Swapping residues in an antibody Fv against a RidA family protein

The target is a RidA family protein from Bacteroidota, and the binder is an antibody Fv made of one heavy-chain and one light-chain variable domain. Residues are numbered sequentially along each chain shown.

Target sequence: MQKQSFDPWVWGKSTNSAQAVEVTDVKGTLYCSGQVAIDENGVPSNEDMRSQLIQTIKNLEKLISESGYESKNIVRLNVYTTSVNDFFSTCMDVYVPFLKTNGIEQATTLLEVKGLFATLTVELEATVVK
Starting antibody, the first template: VH: QVQLTESGPGLVAPSQSLSITCTVSGFSSTNADDHWVRQPPGKGLEWLVVIDIYGKKYYNSALKSRLSISKDNSKSQVFLKMNSLQTDDTAMYYCARDNKDEYWGQGTTLTVSS VL: DIELTQSPATLSVTPGDSVSLSCRASQSLNYFLHWYQQKSHESPRLLIKYAKTSTSGIPSRFSGSGSGTDFTLSINSVETEDFGMYFCQQSLLVPYTFGGGTKLEIK

Predicted structure:
């Protein structure tokens, strides 16, 4: 697999994403269902958004690893949240290190949505290649 | 334990060039952003440049024509070059590394004087 | 470039006092504002990131608030080790400018 990112604007640095990601010579593509803060028994978390993001990331990493893919090869990561303000004010010290420590270079859409499943406040949807 | 150490020439004449090396120990440099920041004596902080985890470079536009940054991951070193030095470039120069946590060096002093 | 204006330039206080330091931005930063402490002869230390998130190892007497253009660093019950310079920095747009600083000094 070959990956190239495109960042034509200096302001893009602060988005923690690439403006575009091109992949070629792909041997496999994993389309993940959106991951949320649900435990191994299917119980949704009632914790705050930051705690939900921590659990969501763990669930996403488990899904990717058990599927025979690597988190570093996430090429698209969509973020859905019930509050963009709460995400930026409480979640960035979890979200940014997740991207950096895994060396993820990805396209991203971040959206505010009216609601997620049950009491959930944040959801991550990844596309991974190999 | 992560440590950043700047090393540079100390004293240079006007119009000359500066080269400063930041050596990082106790940490891999492959998954971090590396910044240079300076502080003139008795004054505030001025951000200069970053090289990100992918090797992309972003400069303070006021200084862009005189600055370059690079890194050598095999040596855990980050390099700053600045050309056409003037006396108002006299400052403490810091390197800083940012991934999960933020680490700063102790700084190295540059004096630009005839 | 985004300008950050810090006020007051100097705060003279007695240990045990509570204080607030202001940082005002020339345009909205959302939550992309950070606070640093710099003691005499030391490197800057990150205290608060993204307006209100404390970094590891920072005493709970430090807290951040605000969004957009107006931000505040609060220190409840100042201790003798807290005297020094305080800077805000924005990370919304390159160059990642710093404010001019507020000096916290003993009365």
């Amino acid at each position: 697999m070959q990956k190239q990112s495109f960042d034509p604007w200096v302001w893009g640095k602060s988005t923690n994403s690439a403006q575009a990601v091109e992949v070629t010579d792909v041997k496999g593509t994993l389309y993940c269902s959106g991951q949320v803060a649900i435990d191994e028994n299917g119980v949704p978390s009632n914790e705050d958004m930051r705690s939900q993001l921590i659990q969501t990331i763990k669930n996403l990493e488990k899904l990717i690893s058990e599927s025979g893919y690597e988190s570093k090869n996430i090429v698209r990561l969509n973020v859905y949240t019930t509050s963009v303000n709460d995400f930026f004010s409480t979640c960035m010290d979890v979200y940014v290190p997740f991207l950096k420590t895994n060396g993820i270079e990805q396209a991203t859409t971040l959206l505010e949505v009216k609601g997620l499943f049950a009491t959930l406040t944040v959801e991550l949807e990844a596309t991974v290649v190999k | 334990q992560v440590q950043l150490t700047e090393s540079g020439p100390g004293l240079v004449a006007p119009s000359q060039s500066l080269s400063i090396t930041c050596t990082v120990s106790g940490f891999s440099s492959t998954n971090a952003d590396d910044h240079w920041v300076r502080q003139p004596p008795g004054k505030g902080l001025e951000w200069l440049v970053v090289i990100d985890i992918y090797g992309k470079k972003y400069y303070n536009s006021a200084l862009k024509s005189r600055l370059s940054i690079s890194k050598d991951n095999s040596k855990s070193q980050v390099f700053l070059k600045m050309n056409s030095l003037q006396t108002d470039d006299t400052a403490m120069y810091y390197c800083a590394r940012d991934n999960k946590d933020e680490y700063w060096g102790q700084g190295t002093t540059l004096t630009v004087s005839s | 470039d985004i300008e950050l204006t810090q006020s007051p330039a100097t705060l003279s206080v007695t240990p045990g006092d509570s204080v607030s330091l202001s940082c005002r931005a020339s345009q909205s930063l959302n939550y992309f504002l950070h606070w640093y402490q710099q003691k005499s002869h030391e490197s800057p230390r990150l205290l608060i990131k993204y307006a209100k998130t404390s970094t590891s190892g920072i005493p709970s007497r430090f807290s951040g608030s605000g969004s957009g253009t107006d931000f505040t660093l609060s220190i409840n019950s100042v201790e003798t080790e807290d005297f020094g310079m305080y800077f805000c920095q924005q990370s919304l747009l390159v160059p990642y400018t710093f404010g001019g600083g507020t000096k916290l000094e003993i009365k």

Every structure and every effect described here is computed by a structure prediction model, and none has been confirmed by experiment.

The first step makes two swaps, heavy-chain S29H and light-chain T53I. In the event of this pair, affinity for the target will probably increase, so both are carried into the template. Light-chain Thr53, in CDR-L2, hydrogen-bonds to the backbone of target Ser89 and rests against target Asp93. Ile53 gives up that bond and lies against Ser89, Thr90 and Asp93. Heavy-chain His29, in CDR-H1, now grazes target Thr101, where Ser29 had no lasting contact. The broader nonpolar contact of Ile53 may help, but the pair is not separated.

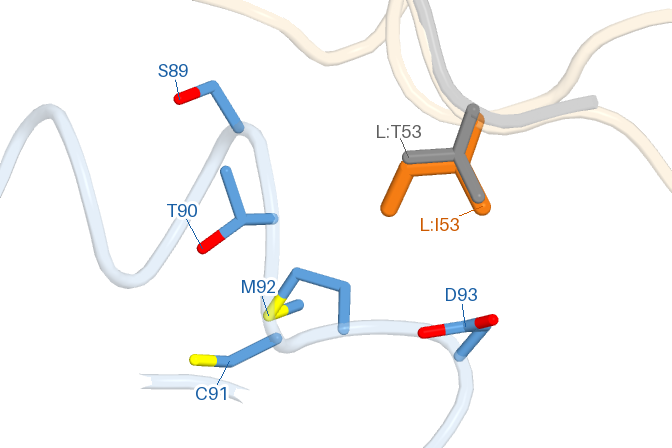
Light-chain T53I beside target residues Ser89 to Asp93, with the old side chain gray, the new one orange and the target blue. Each close-up shows one of several predicted models, with close polar atoms joined by dashes; the text goes by what most predictions agree on, which may be fewer bonds.

The second step combines heavy-chain D33V and Y58G with light-chain F32Y and V94R. In this variant, the predicted bond with the target is far weaker than in the template, which stays unchanged. In the template, heavy-chain Asp33 forms salt bridges with target Lys13 and Lys100, Tyr58 rests against Lys13, light-chain Phe32 covers Phe88 and Met92, and Val94 touches Val10. The model finds no reliable placement for the variant, so its new contacts cannot be read. Losing the negative charge of Asp33 between two lysines is a likely contributor.

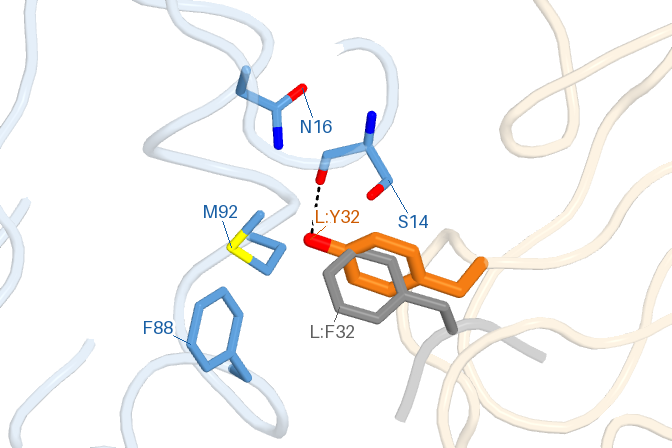
Light-chain F32Y near target residues Ser14, Asn16, Phe88 and Met92.

The third step brings heavy-chain N31T, D33G and K56L together with light-chain K52E. The combination likely disfavors complex formation, by a large predicted margin, and the template is kept. Heavy-chain Asn31 hydrogen-bonds to the backbone of target Thr101, and Lys56 pairs with the acidic residues Asp7 and Glu105. Light-chain Lys52 lies against Ser89. Again the variant has no dependable pose. Gly33 and Leu56 both remove charges that had opposite partners on the target, which may explain much of the drop.

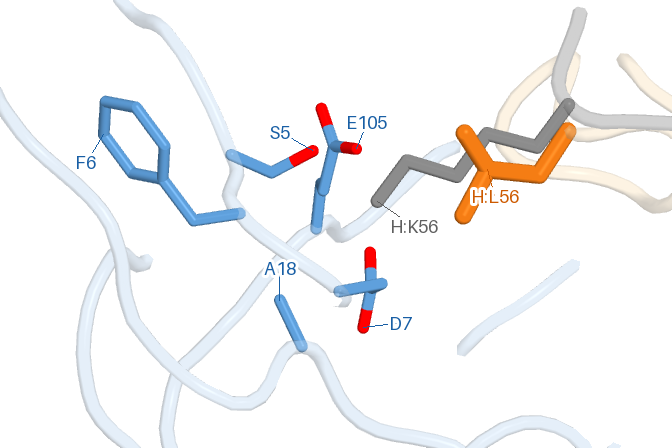
Heavy-chain K56L, laid onto the earlier pose, near target residues Ser5, Phe6, Asp7, Ala18 and Glu105.

The fourth step pairs heavy-chain D33Y with light-chain Y31T. In the event of these swaps, affinity for the target will probably decrease sharply, and the template stands. Light-chain Tyr31, in CDR-L1, lies across target Asn85, Phe88 and Ser89; threonine is much smaller and has no aromatic ring to set against Phe88. At heavy-chain position 33, tyrosine is neutral and cannot replace aspartate's salt bridges. No trustworthy pose emerges, so the two losses cannot be weighed separately.

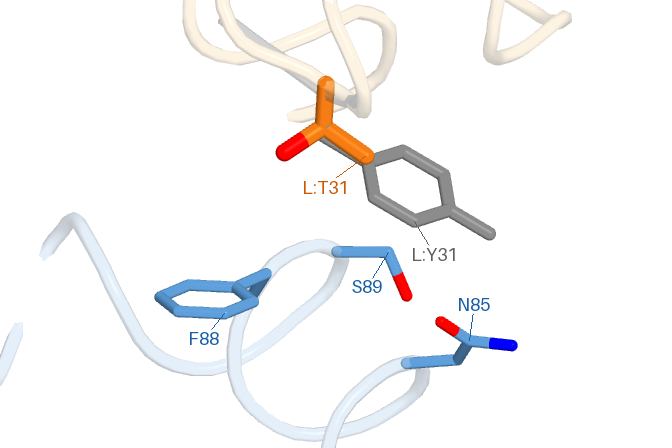
Light-chain Y31T, laid onto the earlier pose, near target residues Asn85, Phe88 and Ser89.

The fifth step is a single swap, heavy-chain Y54H in CDR-H2. In the Y54H variant, the predicted bond with the target is stronger than in the template, and His54 is carried forward. Tyr54 rests against target Ile104 and Glu105 and hydrogen-bonds to the backbone of Ile104. His54 keeps that bond and lies against Gly103 and Glu105, while heavy-chain Asn31 gains a hydrogen bond to the backbone of Lys100. A smaller, more polar ring may suit this stretch beside an acidic residue.

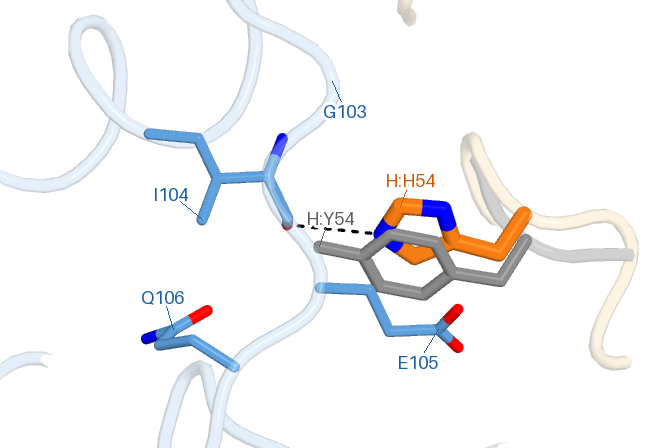
Heavy-chain Y54H near target residues Gly103, Ile104, Glu105 and Gln106.

The sixth step joins heavy-chain D98T with light-chain Y31F, L93V and Y96M. The set likely disfavors complex formation, and the template is retained. Heavy-chain Asp98, in CDR-H3, has a salt bridge with target Lys100; Thr98 only brushes that lysine. Light-chain Phe31 keeps all the contacts of Tyr31, Val93 loses Leu93's hold on Trp11, and Met96 gains contact with Lys13. The lost charge pair and the shortened side chain at 93 are the plausible costs.

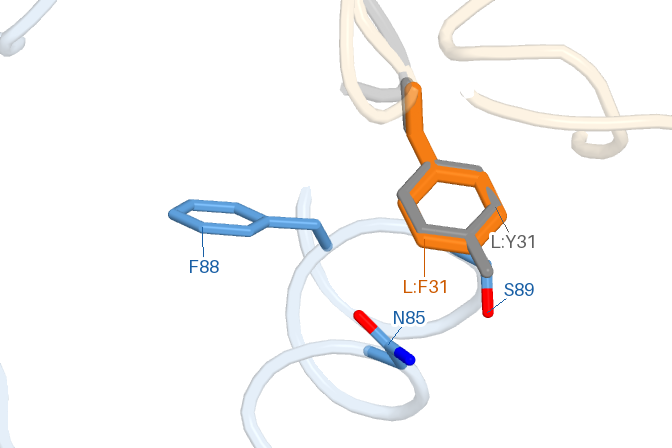
Light-chain Y31F near target residues Asn85, Phe88 and Ser89.

The seventh step sets heavy-chain D33Y alongside light-chain F32K, K52W and I53Q. In the event of these four swaps, affinity for the target will probably decrease by a wide margin, leaving the template in place. Asp33 again loses its charge, and light-chain Lys32 puts a charged group where Phe32 had met Phe88 and Met92. Ile53 had covered Ser89, Thr90 and Asp93, and Lys52 had lightly touched Ser89. The model gives no confident arrangement, so the shares of blame stay unknown.

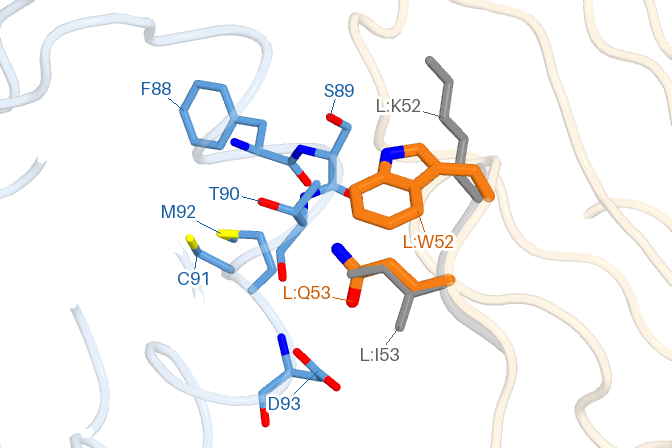
Light-chain I53Q and K52W, laid onto the earlier pose, near target residues Phe88 to Asp93.

The eighth step gathers heavy-chain Y58K and light-chain Y50F, I53L and Y96S. In this variant, the predicted bond with the target is far weaker than in the template, which is kept. Light-chain Phe50 and Leu53 still make good contact, the former reaching Met92 and Val96. Heavy-chain Lys58, however, leaves target Lys13, as like charges would suggest, and grazes Asp7. Also gone are Asp33's salt bridge with Lys13 and the backbone hydrogen bond from light-chain Leu92 to Ser14.

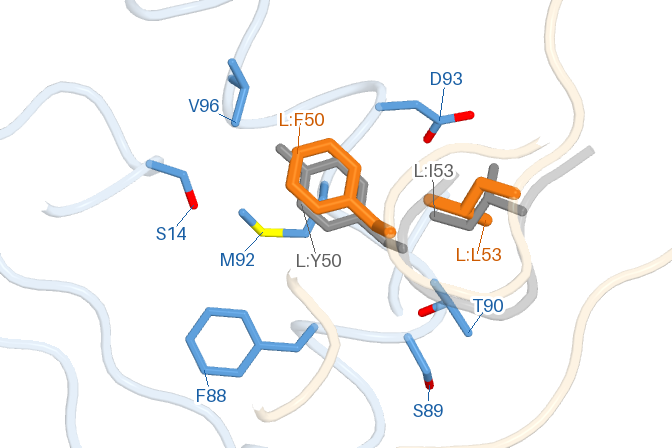
Light-chain I53L and Y50F near target residues Ser14, Phe88, Ser89, Thr90, Met92, Asp93 and Val96.

The ninth step applies heavy-chain D33H and I53L with light-chain Y50L and L92Q. The group likely disfavors complex formation, strongly so, and the template does not change. Heavy-chain Ile53 rests against target Lys100 and Gly103, and light-chain Tyr50 against Met92. No settled pose is available for the variant. Histidine lacks aspartate's negative charge, so the salt bridges to Lys13 and Lys100 are probably missed here too.

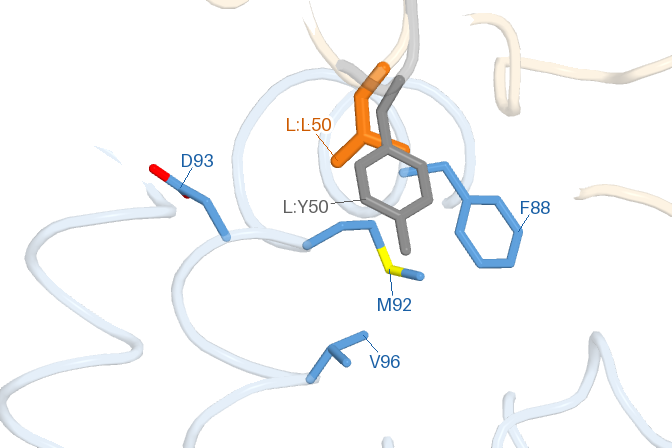
Light-chain Y50L, laid onto the earlier pose, near target residues Phe88, Met92, Asp93 and Val96.

The tenth step puts heavy-chain H54T with light-chain N30W, K49H and I53N. In the event of this set, affinity for the target will probably decrease, and the template holds. Heavy-chain Thr54 keeps only Glu105, losing Gly103 and the bond to the backbone of Ile104. Light-chain Trp30 gains Val84 and Phe88, His49 stays against Asp93, and Asn53 hydrogen-bonds to the backbone of Ser89 but no longer covers Thr90. The smaller Thr54 may cost more than the tryptophan returns.

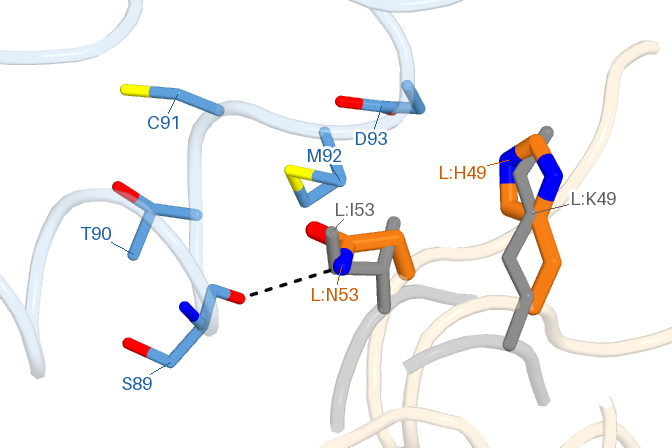
Light-chain I53N and K49H near target residues Ser89 to Asp93.

The eleventh step consists of heavy-chain D101L and light-chain L92F. In this variant, the predicted bond with the target is far weaker than in the template, which remains. Light-chain Phe92 preserves the backbone hydrogen bond to Ser14. Heavy-chain position 101 has no lasting target contact before or after, yet its neighbors in CDR-H3 suffer: Asp98 loses its salt bridge with Lys100, and Lys100 of the heavy chain leaves target Pro97. The contacts do not show why.

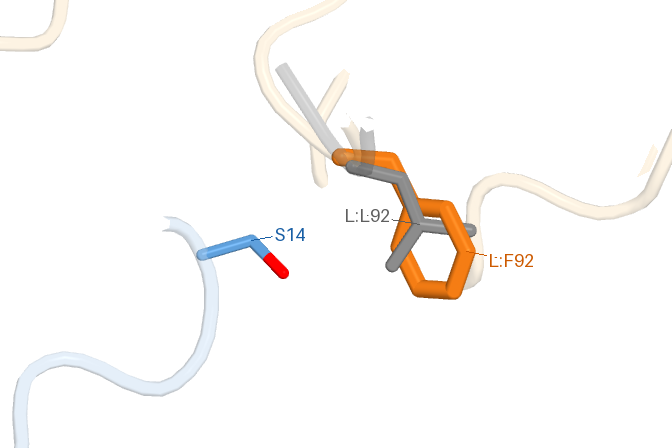
Light-chain L92F beside target residue Ser14.

The twelfth step takes heavy-chain I53V with light-chain L92F, V94P and Y96E. The combination likely favors complex formation, and all four swaps enter the template. Light-chain Glu96 forms a salt bridge with target Lys13, which Tyr96 had only grazed, and Pro94 moves from Val10 to Lys13. Phe92 retains its backbone bond to Ser14, while heavy-chain Val53 touches Lys100 and Gly103 more lightly than Ile53. The new charge pair is the most readable gain, though the swaps are not isolated.

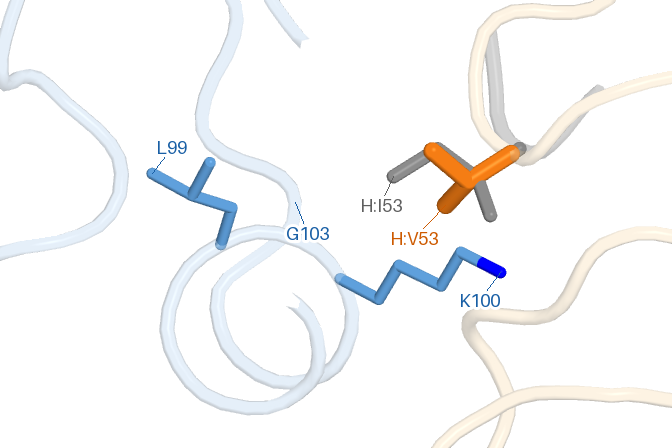
Heavy-chain I53V near target residues Leu99, Lys100 and Gly103.

The thirteenth step tries heavy-chain N31T and Y58R with light-chain S91N and F92Y. In the event of these swaps, affinity for the target will probably decrease, and the template is unchanged. Heavy-chain Thr31 bonds well to the backbone of Lys100 and Thr101. Arg58, though, only skims Lys13, where Tyr58 had covered Val10 and Lys13, and light-chain Tyr92 loses the backbone bond to Ser14. Glu96's salt bridge disappears as well. A positive arginine beside a lysine is a reasonable suspect.

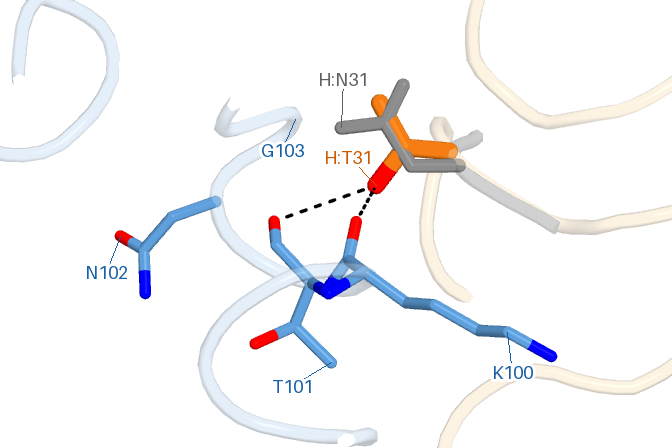
Heavy-chain N31T near target residues Lys100, Thr101, Asn102 and Gly103.

The fourteenth step is heavy-chain K100W alone. In the K100W variant, the predicted bond with the target is weaker than in the template, which is kept. Lys100 rests against target Pro97; Trp100 spreads over Met92, Asp93, Val96 and Pro97. Meanwhile light-chain Phe32 loses Met92 and Lys49 loses Asp93. The bulky ring may crowd out light-chain contacts, so more contact at one position need not mean a better whole.

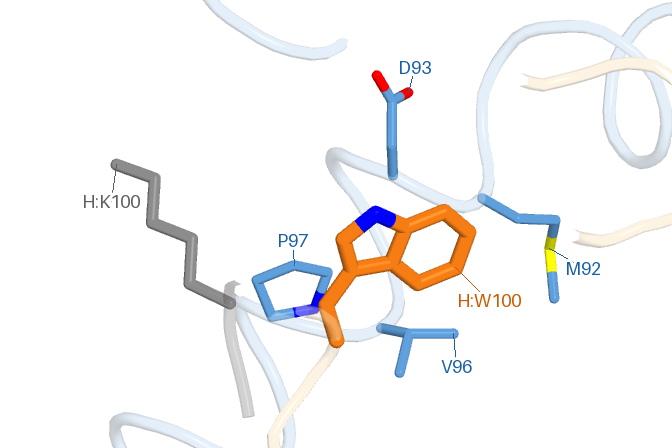
Heavy-chain K100W near target residues Met92, Asp93, Val96 and Pro97.

The best design overall is the template set at the twelfth step, predicted to be far better than the starting antibody. It carries heavy-chain S29H, I53V and Y54H and light-chain T53I, L92F, V94P and Y96E: VH: QVQLTESGPGLVAPSQSLSITCTVSGFSHTNADDHWVRQPPGKGLEWLVVIDVHGKKYYNSALKSRLSISKDNSKSQVFLKMNSLQTDDTAMYYCARDNKDEYWGQGTTLTVSS VL: DIELTQSPATLSVTPGDSVSLSCRASQSLNYFLHWYQQKSHESPRLLIKYAKISTSGIPSRFSGSGSGTDFTLSINSVETEDFGMYFCQQSFLPPETFGGGTKLEIK

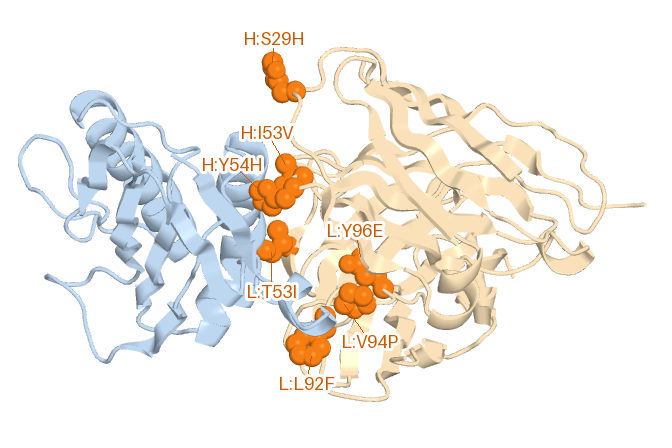
The whole final complex, with the target pale blue, the binder pale orange and the side chains that differ from the start shown as orange spheres.

What the predictions favor on this target is, first, negative charge facing its lysines. Heavy-chain Asp33 answers Lys100, Asp98 does the same, and light-chain Glu96 answers Lys13. Every set that replaced Asp33 fared far worse, though never in isolation. Heavy-chain Lys56 supplies the opposite charge for Asp7.

Second, the helix around Phe88 and Met92 favors aromatic and nonpolar light-chain residues: Tyr31, Phe32, Tyr50 and Ile53. Sets altering them further did not improve the design, although Phe31 and Phe50 kept their contacts, so those two swaps are not clearly at fault. At heavy-chain 54, histidine is favored over tyrosine by a direct comparison, as is lysine over tryptophan at 100. Tyr58 of the heavy chain is best left alone; glycine, lysine and arginine there all came in losing sets.

The things to avoid are positive charge near Lys13, lost charge at heavy-chain 33, and bulk in CDR-H3 that disturbs the light chain. Heavy-chain Asp101 also merits caution, since a position without target contact may still matter.